# Designing a minibinder against a DUF3127 protein

A tryptophan on a β-strand marks the binding site of this DUF3127 domain-containing protein from Bacteroidota. Phenylalanines and charged side chains surround it, and the target's acidic tail ends in another phenylalanine.

Target sequence: MAQVTITGTIKLVGKTQDVSSTFRKRELVITEPSGQRPQHIPVEFTQDRTSLLDAYKTGDEVSVTCYVNGREWTGRDGVTKYFLSLSGNRIERVGAAAGAVPSGAPATAAVPAVPPPGVADMPPAEDDDLPF

Starting binder, with 93 residues and three helices: SESEEKFEEAFEYMLDALRDLREELEEVVKKYRGSPDAERKIRRIMREYYSMMMSRLNKNRDELSDENYLEVRRLFRKKLRKMYRKYMKKARQ

Predicted complex (target, then binder):
Amino acid sequence: MAQVTITGTIKLVGKTQDVSSTFRKRELVITEPSGQRPQHIPVEFTQDRTSLLDAYKTGDEVSVTCYVNGREWTGRDGVTKYFLSLSGNRIERVGAAAGAVPSGAPATAAVPAVPPPGVADMPPAEDDDLPF
Amino acid sequence: SESEEKFEEAFEYMLDALRDLREELEEVVKKYRGSPDAERKIRRIMREYYSMMMSRLNKNRDELSDENYLEVRRLFRKKLRKMYRKYMKKARQ
Repeated sequence: MAQVTITGTIKLVGKTQDVSSTFRKRELVITEPSGQRPQHIPVEFTQDRTSLLDAYKTGDEVSVTCYVNGREWTGRDGVTKYFLSLSGNRIERVGAAAGAVPSGAPATAAVPAVPPPGVADMPPAEDDDLPF
Repeated sequence: SESEEKFEEAFEYMLDALRDLREELEEVVKKYRGSPDAERKIRRIMREYYSMMMSRLNKNRDELSDENYLEVRRLFRKKLRKMYRKYMKKARQ
């Protein structure tokens, strides 16, 4: 799996978003100095990894290890587009040798979902909610 | 878990579709604001995106639990309703 390490200064620590009962995410934006053109790089932390950002704030100097996710999408005009995103795996402070930030996974909060009844009962009212 | 990974994959494809849709709708508003053509084009384009995403979701149906399938579908429909309201308002200005 492709990995990159981004070293820079935190520009933004987003709020955790509960997208659904089974999916949460949190954005981190890192400013990487690149000479005359600093790079503002968004990194997405998901699920239990969202808690890794609790110890960080804007202005912290960090090293973030990310997985590189590439996806393709073919639009209605038949043109294929490619989307790139970074998934945060680890975050550490640069130069903070005394009290290493633990990379330990947060305690798992597995919520066992009761399987729903069969697939036939998709509510028709949701189809009526689309005005197009 | 594997179930969570498949949910994330479906959700990320939904977001990719919405980014592409947003770009198209911005162009429609830019070119046709104030025209009845703008509203018609918005509806047509959004129907096509809904159809394409539902086709993909259903093609990969076996990868998702019933709960995860319904949740992705619900989230996608919610985001489409929000986008429809936004762009219809822009088109009428």

All structures and outcomes here are computed rather than measured, with each effect judged by comparing predicted interfaces. Every trial modifies the parent, meaning the best design so far.

## Trial 1

E24D, E67D and R74I together are expected to reduce affinity, so the parent stays. Binder E24 forms a salt bridge with target R76, which a shorter aspartate may struggle to reach. The other two positions only graze the target. The variant has no reliable pose in which to check this.

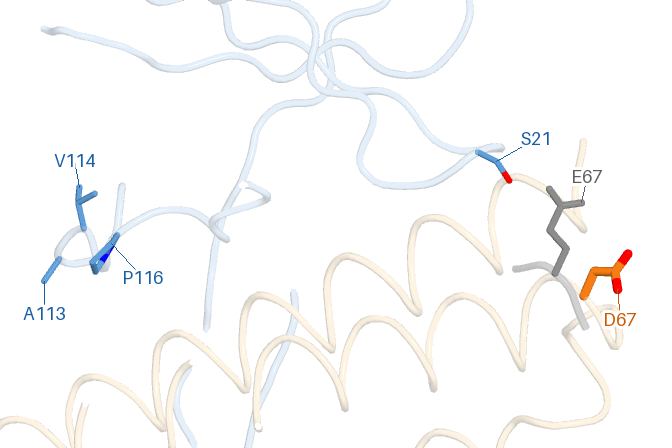
Binder E67D near target S21, A113, V114 and P116, with the old side chain gray, the new one orange and target residues blue. These views use one predicted model apiece and draw its polar contacts as dashes; the text goes by what most predictions agree on, which may be fewer bonds.

## Trial 2

E23P with Y69I is predicted to be severely damaging and is discarded. Binder E23 pairs with target K81, while binder Y69 just brushes target M122. No dependable pose emerges, but proline removes a charge and a backbone hydrogen-bond donor, plausibly distorting helix 1.

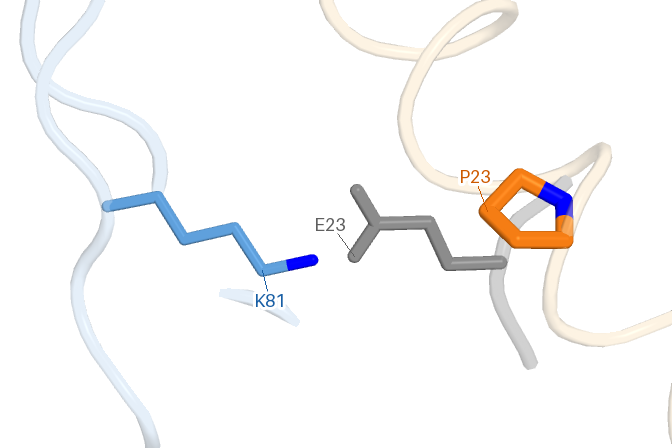
Binder E23P beside target K81.

## Trial 3

K82E and Y84F are predicted to be tolerated, without displacing the parent. Binder position 82 makes no lasting contact. Either ring at 84 rests against target P131 and F132, suggesting that the hydroxyl is dispensable.

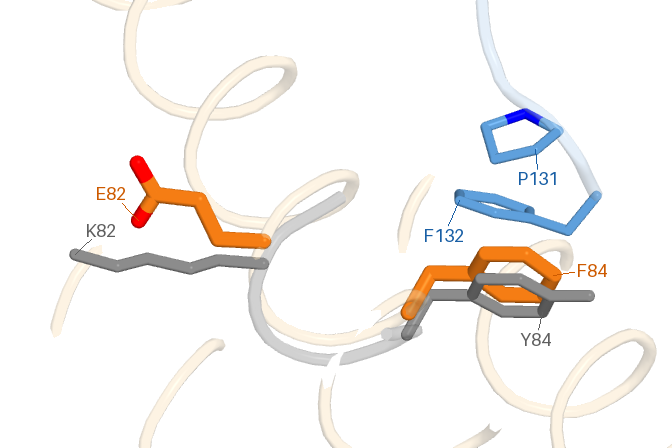
Binder Y84F and K82E, with target P131 and F132.

## Trial 4

F7L, I45V, E67Y and R74H leave expected affinity about unchanged, and the parent stands. Binder L7 touches target T22 instead of F23, and V45 still meets target R76. Binder Y67 hydrogen-bonds to target S21 and packs against T22 and the tail, where binder H74 also lands. Binder F11 loses target V19, so gains and losses may cancel.

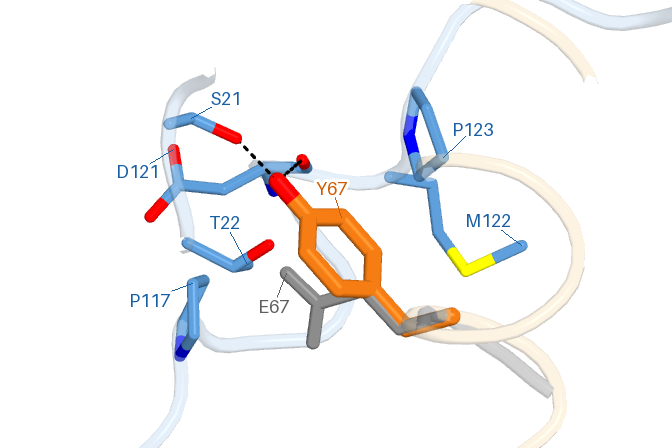
Binder E67Y near target S21, T22, P117, M122 and P123, with the old binder laid onto the new pose.

## Trial 5

With F7D, D16A, R73E and Y84W, the design is expected to be a weaker binder and is dropped. Its placement is uncertain, so the parent must supply the clues. The substitutions remove aromatic packing on target F23, erase a salt bridge to target R71, put an acid opposite target D127 and enlarge the ring beside target P131. Any could contribute.

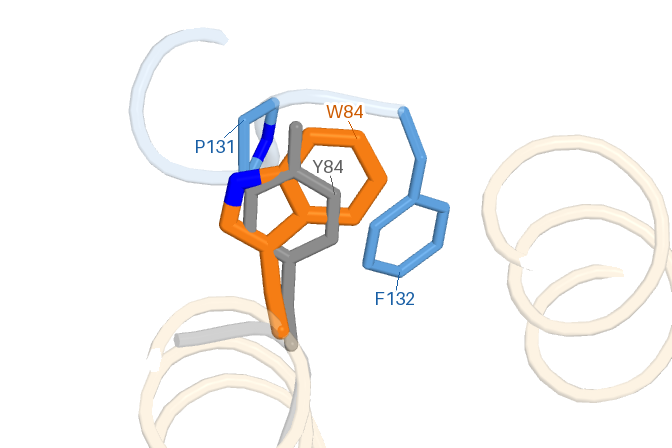
Binder Y84W near target P131 and F132, with the variant laid onto the parent's pose.

## Trial 6

The combination E8R, D16N, D20L and L75M is inferior by the score and is set aside. In the parent, binder E8 hydrogen-bonds to target T46, binder D16 and D20 pair with target R71 and K81, and binder L75 is peripheral. Removing so much negative charge at once may be costly, though the variant cannot be placed confidently.

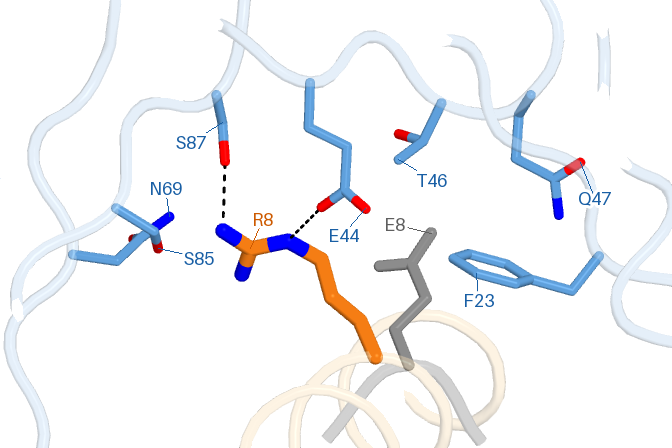
Binder E8R among target F23, E44, T46, Q47, N69, S85 and S87.

## Trial 7

F11Y, A17Y and I45A are predicted to be damaging, so the parent remains. Binder F11 lies against target V19 and F23, A17 against target W73, and I45 against target R76. A tyrosine might crowd the tryptophan, but without a trustworthy pose this is conjecture.

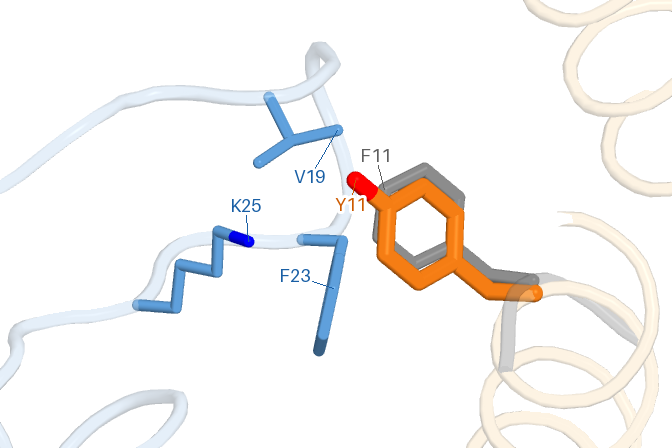
Binder F11Y near target V19, F23 and K25, with the variant laid onto the parent's pose.

## Trial 8

K79F with K82E is expected to enhance affinity and becomes the new parent. Neither helix 3 position touches the target consistently, before or after, so contacts do not explain the gain. An effect on the binder's own fold or net charge is possible.

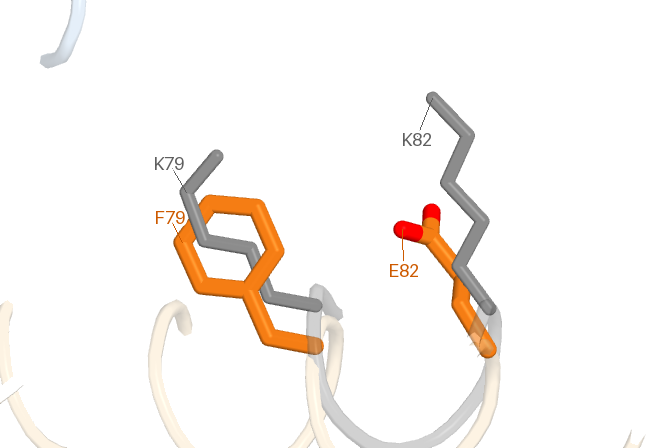
Binder K79F and K82E, with no target residue close enough to draw.

## Trial 9

R19F and E71D are predicted to be advantageous, and both carry forward. Binder R19 sat near the like-charged target R71. Phenylalanine keeps the packing on target F83 while presumably relieving that repulsion. Binder D71 stays against target S20. Elsewhere, binder E12 trades its salt bridge with target R71 for a hydrogen bond to target N69.

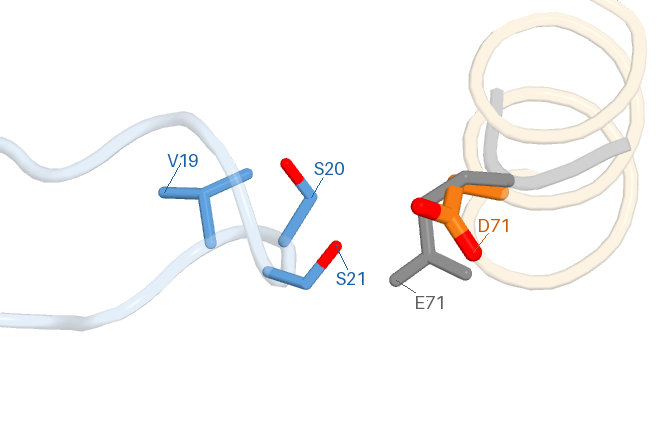
Binder E71D beside target V19, S20 and S21.

## Trial 10

L15Q, D20L and Y84F give a design that is superior by the score and takes over as parent. Binder L20 gives up the aspartate's hydrogen bond to target W73 and salt bridge to K81, but packs against both and reaches F83. This patch of rings and lysine methylenes plausibly suits leucine, although D20L fared poorly with its trial 6 partners. Binder Q15 skims target K25, and F84 keeps its tail contacts.

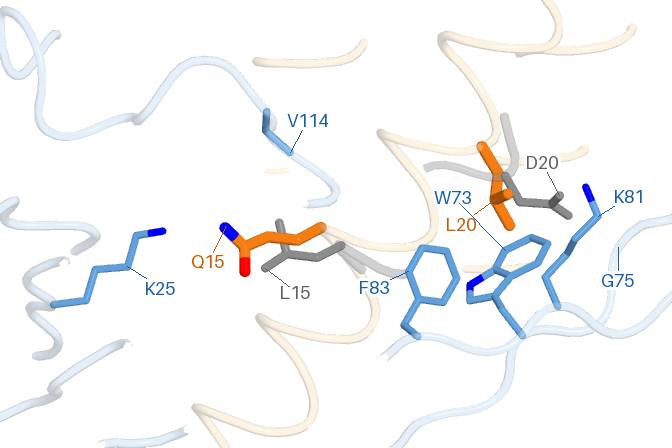
Binder D20L and L15Q, with target K25, W73, K81 and F83.

## Trial 11

Adding E12K, A17G, S65T and V72A is expected to make a stronger binder, which becomes the parent. Binder K12 forms a salt bridge with target E44, perhaps outweighing its closeness to the positive target R71. Binder G17 scarcely touches target W73, and positions 65 and 72 make no persistent contact. The pose also shifts, so credit cannot go to one substitution.

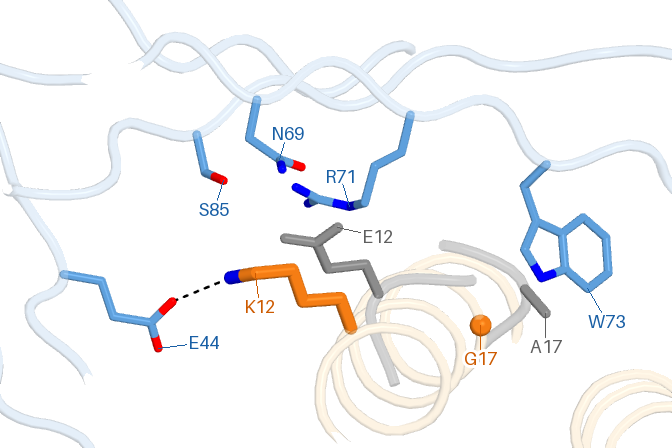
Binder E12K and A17G, with target E44, N69, R71, W73 and S85.

## Trial 12

K12Y with R81N is expected to reduce affinity sharply and is not kept. Tyrosine cannot reproduce the salt bridge to target E44, and asparagine may be too short for binder R81's hydrogen bond to the backbone of target P131. No convincing pose is available to confirm either loss.

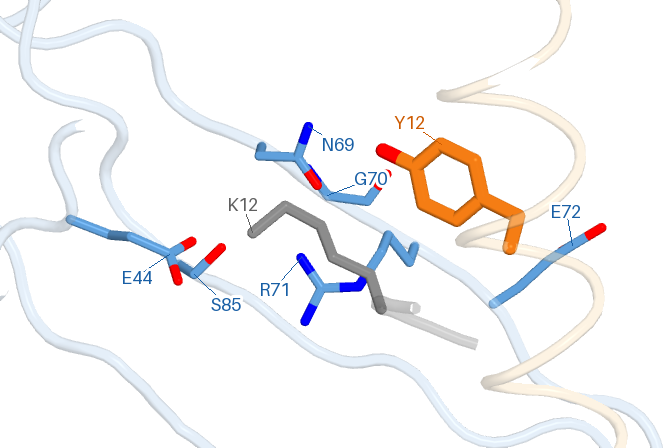
Binder K12Y near target E44, N69 and R71, with the variant laid onto the parent's pose.

## Trial 13

L20Q and D71E prove inferior by the score, leaving the parent in place. Binder Q20 keeps leucine's neighbors and adds a hydrogen bond to target K81, while binder E71 bonds to the backbone of target S21. The pose shifts, and binder E67 loses target S21 and T22. Burying a polar amide or lengthening the acid could be responsible.

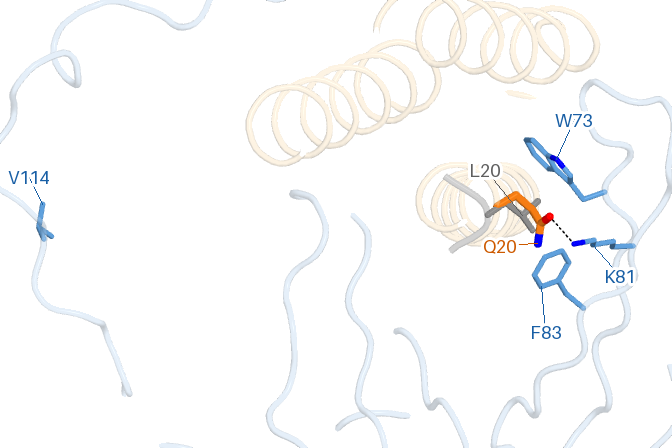
Binder L20Q among target W73, K81, F83 and V114.

## Trial 14

The pair L20F and E48N is predicted to be highly damaging and is rejected. Binder F20 still packs against target W73, K81 and F83, and binder N48 gains contact with target R76. These contacts do not explain the drop, though a rigid ring may fit less well than leucine.

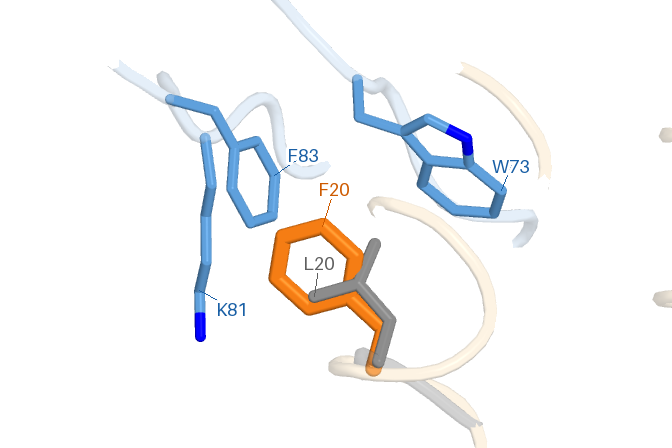
Binder L20F against target W73, K81 and F83, with the old binder laid onto the new pose.

## Trial 15

F19Y and Y50D come out about level by the score, so the parent is retained. Binder Y19 keeps the contact with target F83. In a shifted pose, binder D50 still touches target L130 and exchanges P131 for F132. The tail may adjust to the smaller side chain.

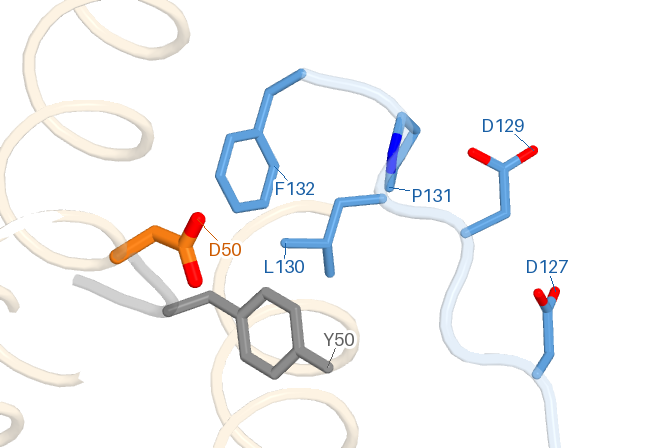
Binder Y50D near target D127, D129, L130, P131 and F132.

## Trial 16

K12R with F19M is predicted to be tolerated but does not replace the parent. Although the pose shifts, binder R12 preserves the salt bridge to target E44 and binder M19 still packs on target F83. Chemical class seems to matter more here than exact identity.

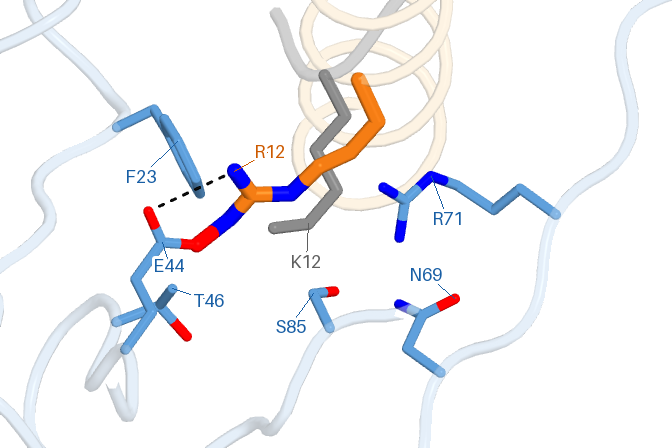
Binder K12R among target F23, E44, T46, N69, R71 and S85.

## What the target wants

The best design comes from trial 11 and retains the substitutions of trials 8, 9 and 10. It has a confidently modelled interface and is expected to be a much stronger binder than the starting design.

Final sequence: SESEEKFEEAFKYMQDGLFLLREELEEVVKKYRGSPDAERKIRRIMREYYSMMMSRLNKNRDELTDENYLDARRLFRKFLREMFRKYMKKARQ

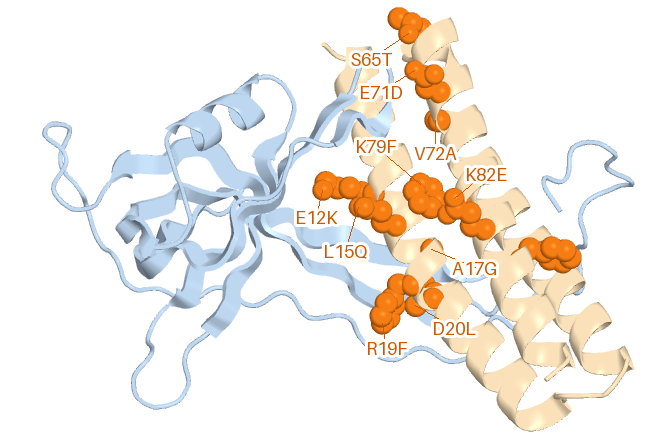
The final complex, with the target pale blue, the binder pale orange and side chains that differ from the start as orange spheres.

On binder helix 1, the predictions favor leucine at 20 against target W73, K81 and F83, and an aromatic residue or methionine at 19 against target F83. They also favor lysine or arginine at 12 opposite target E44, with aspartate at 16 opposite target R71. Binder F7 and F11 cover the patch around target V19 and F23, while binder Y13, Y49 and M52 surround target W73.

On helix 3, the favored design uses polar E67, N68 and D71 to hydrogen-bond to target S21 and T22. It holds the target's tail with binder R43, R77 and R81, alongside nonpolar packing from M46, L80 and F84.

Since the substitutions all came in groups, the cautions are inferences. The predictions argue against proline within helix 1, removing the acid at binder position 16, tyrosine at 12 together with loss of binder R81, and glutamine or phenylalanine in place of binder L20.